How does a protein get a grip on a surface that is part oil and part salt? The site here mixes leucines, methionines and tyrosines with charged side chains, spread across helices and loops. A binder has to cover the greasy parts while repaying any polar group it takes away from water.

The target is a BTB domain-containing protein, possibly just one domain of it, from an alga of the Closterium peracerosum-strigosum-littorale complex. The binder is a nanobody, numbered sequentially along its chain rather than by an antibody convention. Plausible as they may look, all structures and binding effects here are computed, not measured.

Target sequence: MFSSGFQEERSRLVQIQDMDRATLKLLLAFMYSGVLDMTSAKSRELELLNAADKYGVEELKQYLELPLCALLSTVNAFELLRASERHDVPHLKEASVEHIIHKMDREESAIILKEMMFGDDMTERVLAGTIMERLWLSKP

Starting nanobody: QVQLQESGGGLVQAGGSLRLSCAASGSISSDNLMTWYRQAPGKQREWVATMLSDGDTIYASSVEGRFTLSRDNAKNTVYLQMNSLKPEDTAVYYCNLIQEKRNYWGQGTQVTVSS

A model of the two together, with the target as the first chain:
């Protein structure tokens, strides 16, 4: 009961503009200083990448690739792969692909790749195809 | 192809008020950011205030409560009402527009606040 009601209220609160304001303030600060306060940007790297891409702040997109690569894990690798394609950040894309190929359990990644390959989203199919091609070329 | 023209700057005594205007001409997107920056001699450029396309506003802490953004959509003009001006508000004020991944700047308007 508490978990269900709590998650509903948290979901509604996640949509309020205050979260977007903090990310936007970081973007605006970067635009006038050329420096990102990494303490303030912690836990906001993906949101900030989205904002930088939306507003065409290419230097900030590049600035974020290294921090985002450092966050790669088995849990988030496909999320970061998708973000890297969506926002055209090629170093993160390559790092995400390398993580999926070399650091993830093959059965777990195969399930996700199969779903991407047979879904209706062409971008998903292209990403899955890229990974499958590399797996094929990297056979022992 | 957007042009921005700031106006409304001038000389004012501390405690006084000014209203700056930023008139945009050309093709204005419905999804944009209109921002005021300022730069005092020998200092780095400082963010002042931003208006989002939905009319929401964000202010730097140094001006919050004293400065107010407003907009006239028919004229494609954003206004910065500056009240309770202090000598440290002395700067060239620049209007900035971001839309469609492009960044446009005005030429600036001088605000001088005498003590």
């Amino acid at each position: 009961m508490f978990s269900s009601g709590f998650q509903e209220e948290r979901s509604r609160l996640v949509q309020i503009q205050d979260m977007d304001r903090a990310t936007l303030k970081l973007l605006l600060a970067f635009m006038y200083s050329g420096v990102l306060d990494m303490t303030s940007a912690k836990s906001r790297e993906l949101e900030l990448l989205n904002a930088a891409d939306k507003y065409g702040v290419e230097e900030l997109k590049q600035y974020l690739e290294l921090p985002l690569c450092a966050l790669l894990s088995t849990v988030n690798a496909f999320e970061l792969l998708r973000a890297s394609e969506r926002h055209d950040v090629p170093h993160l894309k390559e790092a995400s692909v390398e993580h999926i190929i070399h650091k993830m359990d093959r059965e777990e990644s195969a399930i996700i790749l199969k779903e991407m390959m047979f879904g209706d989203d062409m971008t998903e199919r292209v990403l899955a195809g890229t990974i499958m091609e590399r797996l094929w070329l990297s056979k022992p | 192809q957007v042009q921005l023209q700031e106006s409304g700057g001038g000389l004012v005594q501390a405690g006084g008020s000014l209203r700056l205007s930023c008139a945009a001409s050309g093709s204005i997107s419905s999804d944009n950011l209109m921002t005021w920056y300022r730069q005092a001699p020998g200092k780095q450029r400082e963010w002042v205030a931003t208006m989002l396309s939905d009319g929401d506003t964000i202010y730097a802490s140094s001006v919050e409560g004293r400065f107010t953004l407003s907009r006239d959509n028919a004229k494609n003009t954003v206004y910065l009402q500056m009240n309770s001006l202090k000598p440290e508000d002395t700067a060239v004020y620049y209007c900035n527009l971001i839309q469609e991944k492009r960044n446009y700047w005005g030429q600036g308007t001088q605000v001088t606040v005498s003590s």

Each variant is built on the template, the best design so far, and compared with it. The starting nanobody has no reliable placement on the target, so its residues begin without assignable contacts.

The first variant, K101E, reverses a charge in the nanobody's CDR3 loop. Predicted binding is reduced. The binder still has no settled position, leaving no contacts to explain the loss, and K101 stays.

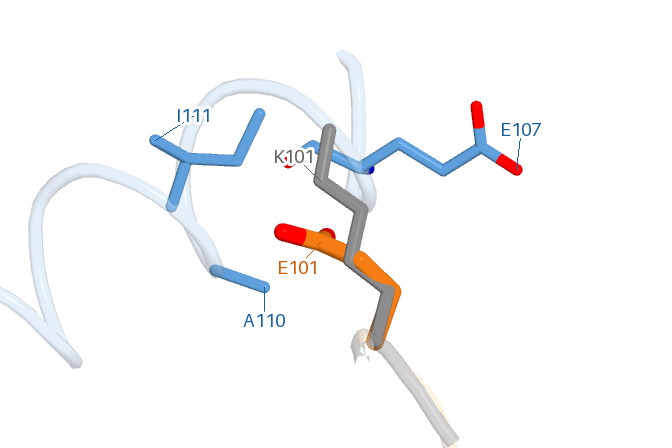
K101E near target E107, A110 and I111, with the old binder laid onto the new pose; in all close-ups the old side chain is gray, the new one orange and the target's residues blue. The close-ups each come from a single predicted structure, whose polar contacts are dashed; the text follows the consensus of the predictions, so the two can differ.

In CDR2, I58Q trades an isoleucine with no known partner for a polar amide. This is predicted to weaken binding. The placement remains too uncertain to say why, and the edit is dropped.

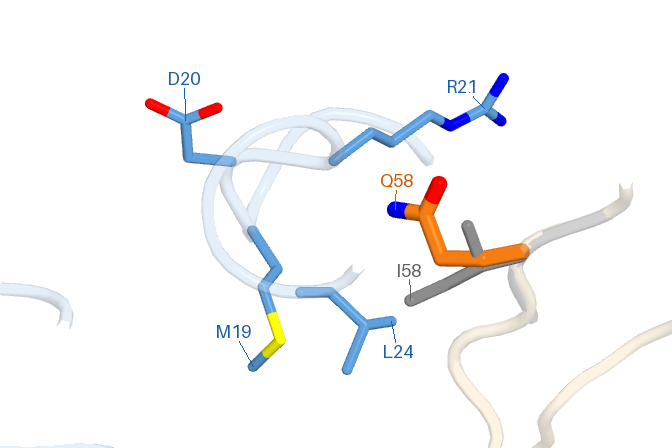
I58Q near target M19, D20, R21 and L24, with the old binder laid onto the new pose.

L33I moves the branch point of a CDR1 side chain, likewise without a known partner, closer to the backbone. Predicted affinity falls. With no dependable model of either complex, the cause is unknown, and the starting design remains the template.

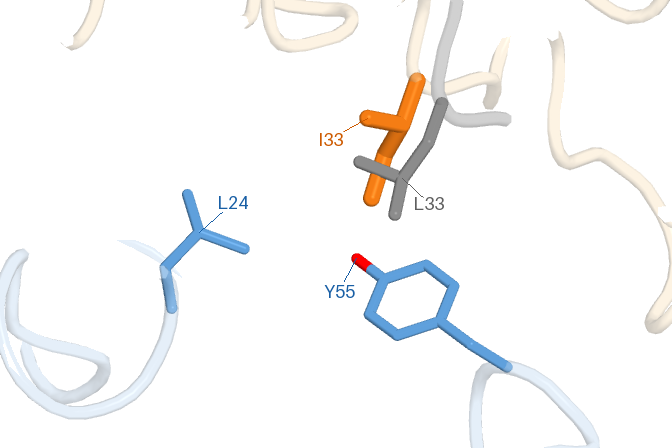
L33I beside target L24 and Y55.

The next variant combines I58Q with I98W in CDR3, where the isoleucine also has no assignable contacts. Predicted binding is improved, and the nanobody now takes up a defined position. Its Q58 hydrogen-bonds to the backbone of target M19 and R21 and rests against R21 and L24. Its W98 lies on target M31 and V57 and hydrogen-bonds to the backbone of Y55.

Both new side chains can combine packing with hydrogen bonding, which isoleucine cannot. Since I58Q did not help alone, the tryptophan seems to matter, but whether it would suffice by itself is untested. Both edits enter the template.

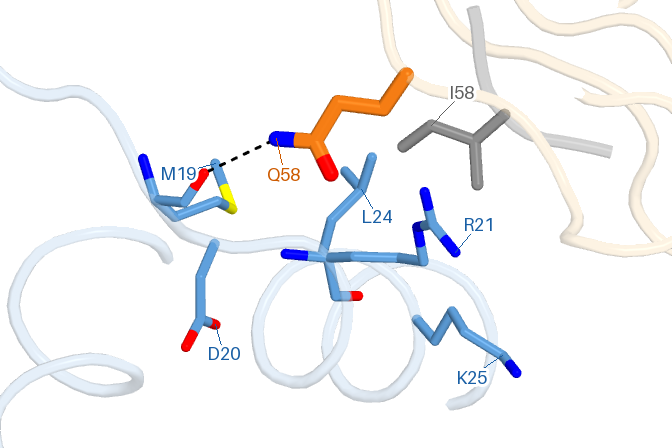
I58Q among target M19, D20, R21, L24 and K25.

S53D and Y59W both alter CDR2. The serine touches and hydrogen-bonds to target Y55, while the tyrosine uses its backbone to bond with target R21. The result is a large predicted loss, and the binder's position becomes uncertain again. Aspartate may be costly to bury against Y55, or tryptophan may disturb the backbone at 59, but the pair cannot be separated. Neither is kept.

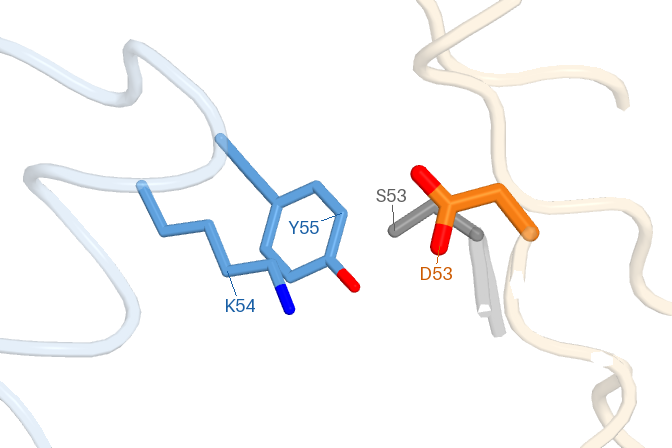
S53D near target K54 and Y55, with the variant laid onto the earlier design's pose.

Q58I and W98L put aliphatic side chains at the two positions that bond to the backbone of target M19, R21 and Y55. Predicted affinity falls, and no convincing placement survives. Neither replacement can form side-chain hydrogen bonds, and leucine offers target M31 and V57 less surface, so greasiness alone is probably not enough for this pair. The template keeps Q58 and W98.

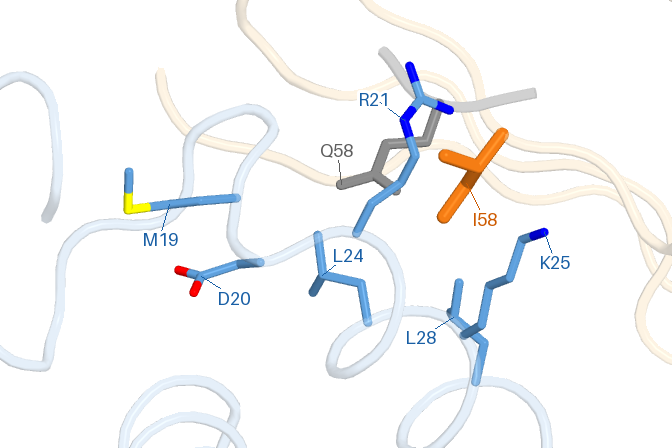
Q58I among target M19, D20, R21, L24, K25 and L28.

The nanobody's L33 now sits against target M31 and Y55, and L33T makes it smaller and more polar. Predicted binding is greatly reduced, with no trustworthy complex left. Threonine probably covers too little of this hydrophobic patch while bringing a hydroxyl that needs a partner. The leucine stays.

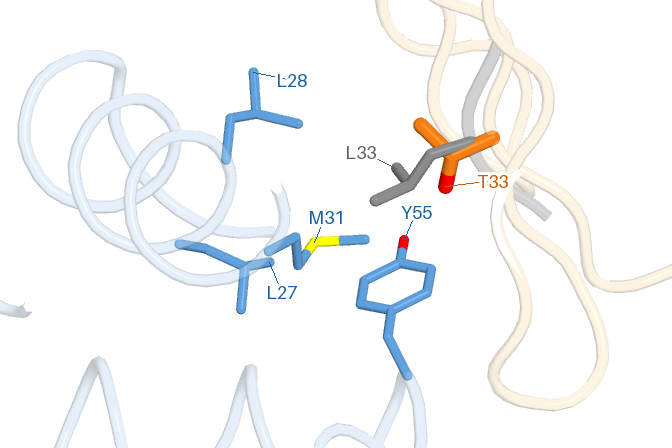
L33T near target L27, L28, M31 and Y55, with the variant laid onto the earlier design's pose.

T50N and S53F change two small CDR2 residues, a threonine touching target L24 and the serine bonded to target Y55. Together they are predicted to weaken binding sharply, and the binder loses its defined position. An amide is a poor match for leucine, and phenylalanine adds bulk while removing a hydroxyl. Either could be responsible, and both are discarded.

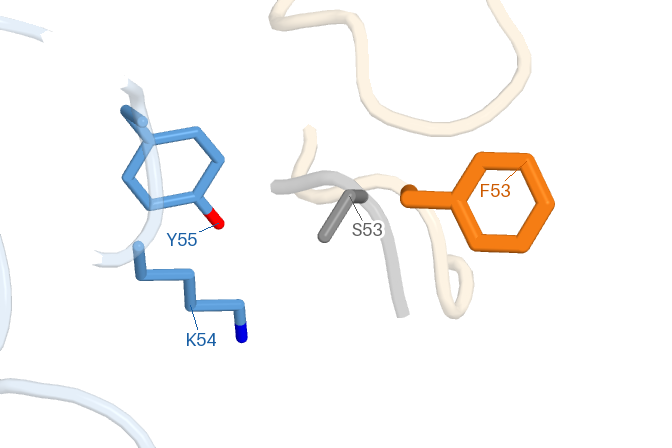
S53F near target K54 and Y55, with the variant laid onto the earlier design's pose.

L33R replaces the leucine on target M31 and Y55, while Y59L replaces the tyrosine whose backbone meets target R21. Predicted affinity falls steeply, leaving no reliable contacts to inspect. Burying arginine's charge in a greasy patch is a likely cost, though the edit at 59 may share the blame. The template stands.

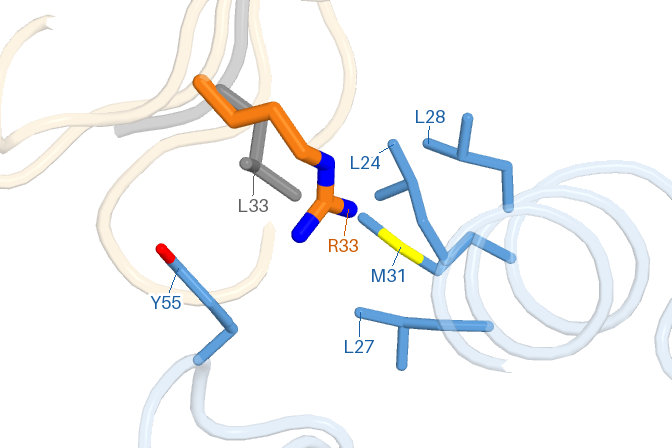
L33R near target L24, L27, L28, M31 and Y55, with the variant laid onto the earlier design's pose.

D31L changes a CDR1 aspartate that has no consistent contact with the target. This brings a predicted gain. The new leucine settles against target K54 and Y55. Lysine carries its charge at the end of a hydrocarbon stem, and that stem and the tyrosine ring plausibly make a good surface for leucine. L31 joins the template.

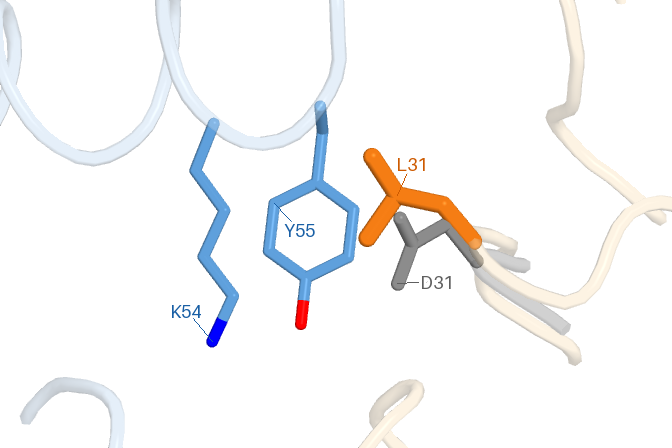
D31L beside target K54 and Y55.

L31N makes that same position polar, and T50Y puts a large ring in place of the threonine touching target L24. Predicted binding is much reduced, and the placement becomes doubtful. Asparagine may give up the packing on target K54 and Y55, and tyrosine may crowd L24, but their shares are unknown. Both are left behind.

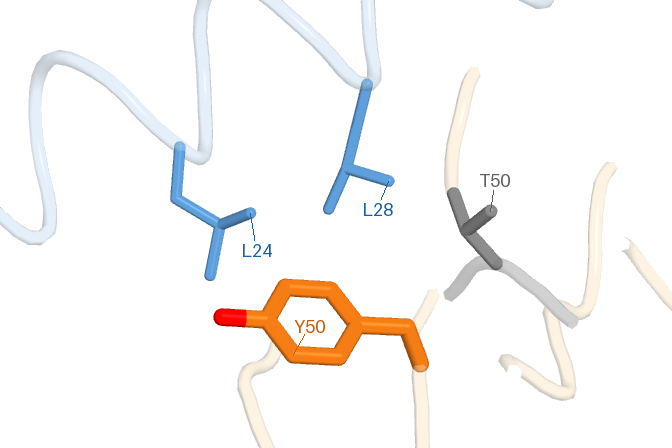
T50Y beside target L24 and L28.

L33F offers target M31 and Y55 an aromatic ring in place of the nanobody's leucine. The predicted loss is large, with no dependable binding geometry. Phenylalanine is amply hydrophobic, so size or shape is the likelier problem. Taken with the threonine result, this suggests a snug space suited to a medium-sized aliphatic side chain. L33 is retained.

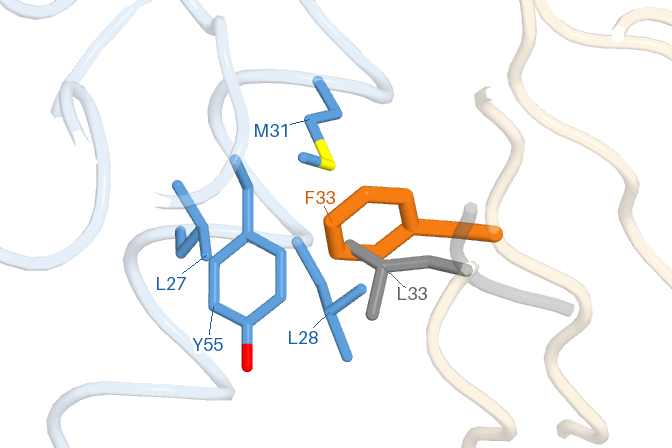
L33F among target L27, L28, M31 and Y55.

In CDR2, L52G removes the side chain that leans on target D18 and M19. This is predicted to weaken binding severely, and the nanobody no longer finds a clear position. Glycine probably leaves a gap and also makes the loop more flexible. The template keeps L52.

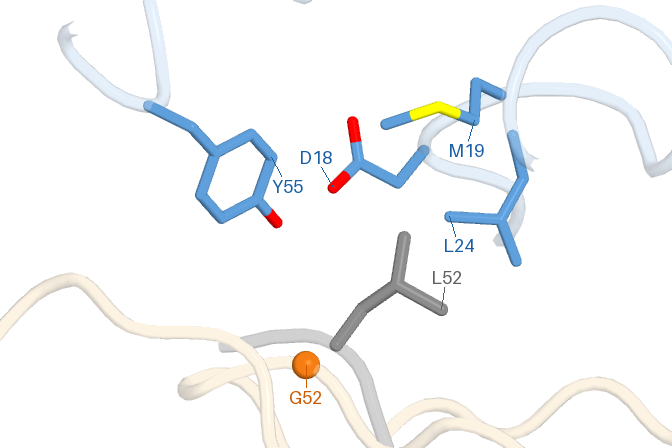
L52G near target D18, M19, L24 and Y55, with the variant laid onto the earlier design's pose.

D54T and N103M are tried together. The nanobody's D54, in CDR2, lies close to the like-charged target D18, and its N103, in CDR3, hydrogen-bonds to the backbone of target M31. Predicted affinity rises. T54 now nestles against D18, and M103 against M31. Relief of charge repulsion and added hydrophobic contact are both reasonable explanations, and neither is isolated. Both edits are carried forward.

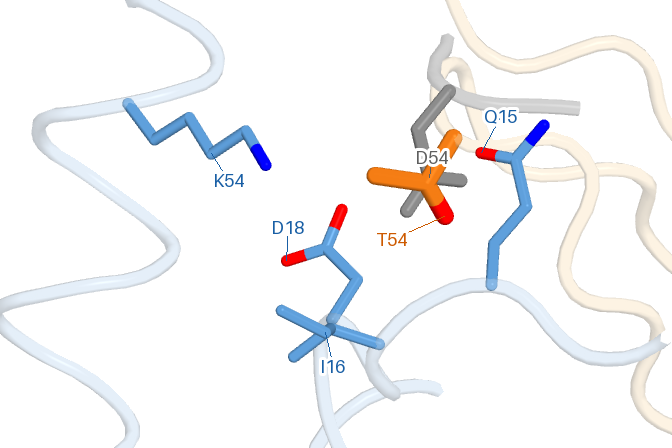
D54T near target Q15, I16, D18 and K54.

L33I is now made on this template, where the leucine touches target M31 and Y55. Predicted binding is improved. Isoleucine keeps the same partners, but contacts change around it. Binder L52 gains packing on target Y55, and binder D56 gains contact with target I16 and a hydrogen bond to the backbone of D18. Meanwhile binder L31 leaves target K54, and binder S53 loses its hydrogen bonds to Y55.

The altered branching may let CDR2 seat itself better. The same edit gave a predicted loss in the starting nanobody, so its value evidently depends on the surrounding design. I33 is adopted.

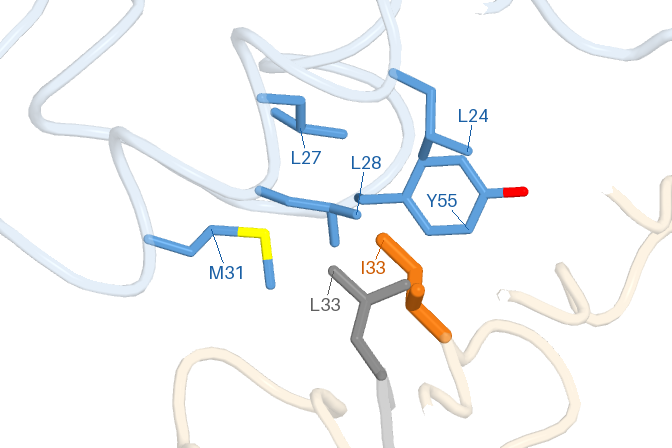
L33I among target L24, L27, L28, M31 and Y55.

D56V changes a CDR2 aspartate that lies along target I16, Q17 and D18 and hydrogen-bonds to the backbone of D18 and M19. Predicted binding is sharply reduced. Valine touches only D18, and binder Q58 exchanges its bond to the backbone of target R21 for packing on that residue. An acid near target D18 might look like a liability, but this carboxylate probably anchors the loop by accepting hydrogen bonds from backbone NH groups, which valine's side chain cannot do. D56 stays.

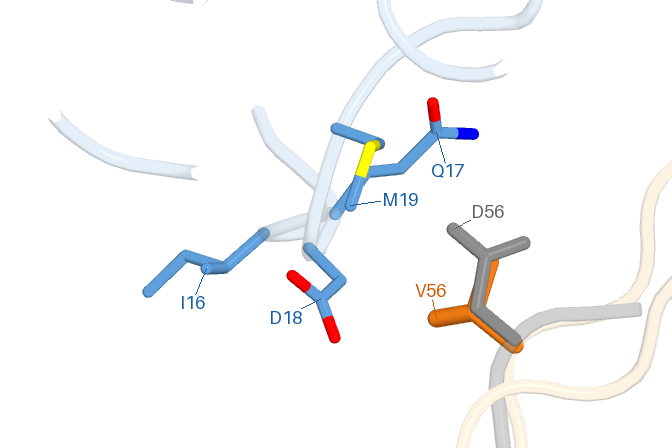
D56V beside target I16, Q17, D18 and M19.

T35F enlarges a CDR1 threonine that only grazes target L28, while T50S trims the threonine on target L24. Predicted binding is essentially unchanged. The nanobody shifts, bringing F35 onto target L28 and M31, and S50 onto L28. Binder L31, I33 and Y37 pick up contacts with target K54, L28 and Y32, respectively. However, binder W47 leaves target K25 and L28, and binder L52 leaves D18. The gains and losses appear to cancel, and the template is kept.

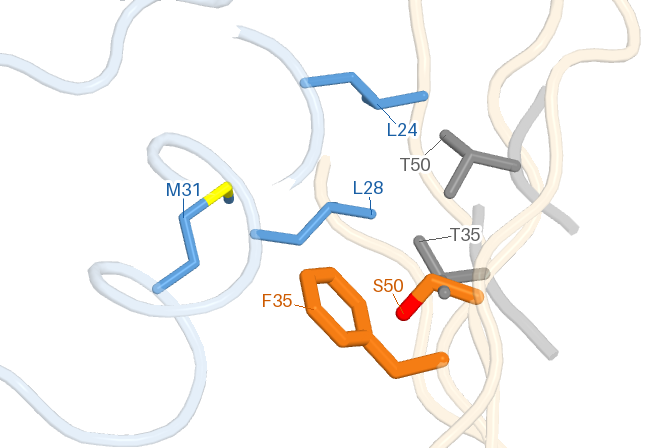
T35F and T50S near target L24, L28 and M31.

The best design overall therefore carries D31L, L33I, D54T, I58Q, I98W and N103M. Its predicted binding is greatly improved over the start, although the modelled interface is only moderately certain.

Final nanobody: QVQLQESGGGLVQAGGSLRLSCAASGSISSLNIMTWYRQAPGKQREWVATMLSTGDTQYASSVEGRFTLSRDNAKNTVYLQMNSLKPEDTAVYYCNLWQEKRMYWGQGTQVTVSS

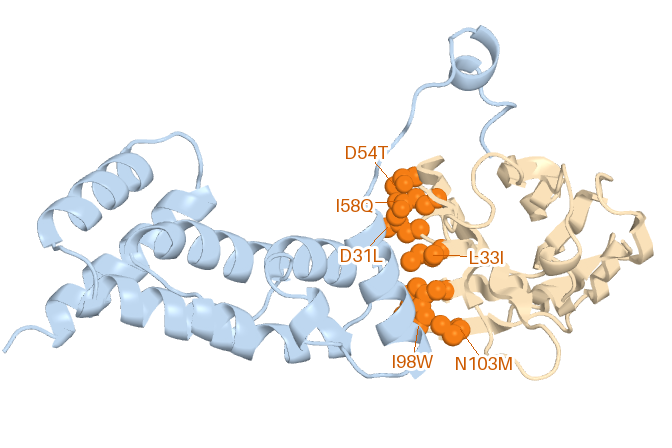
The whole final complex, with the target pale blue, the binder pale orange and side chains that differ from the start as orange spheres.

The predictions favor a binder that fits hydrophobic side chains to the patch around target M31 and Y55. Binder position 33 does best with a medium-sized aliphatic residue, isoleucine in the final setting. W98 supplies a broad ring that also bonds to the target backbone, with M103 packing alongside. Leucine is preferred to aspartate at binder position 31, although it is not among the final model's main contacts.

Along the target's I16 to R21 stretch, the predictions favor well-placed hydrogen-bonding groups: D56, Q58 and the backbone of Y59 for the target's main chain, and neutral T54 for the side chain of D18. Binder L52 provides hydrophobic bulk against target D18, M19 and Y55, and the small T50 meets L24. The framework contributes too, though it was never edited: W47 lies on target R21, K25 and L28, E64 forms a salt bridge with R21, and W105 touches Y32.

The predictions argue against a polar or aromatic residue at binder position 33, an emptied position 52, and a hydrophobic replacement for D56. Charge at 33, bulk at 50 and changes at 53 or 59 also warrant caution, though they were tested only in pairs. Above all, the predictions favor judging a charged group by its partners, since an acid that faces a like charge may be expendable while one that holds the target's backbone is worth keeping.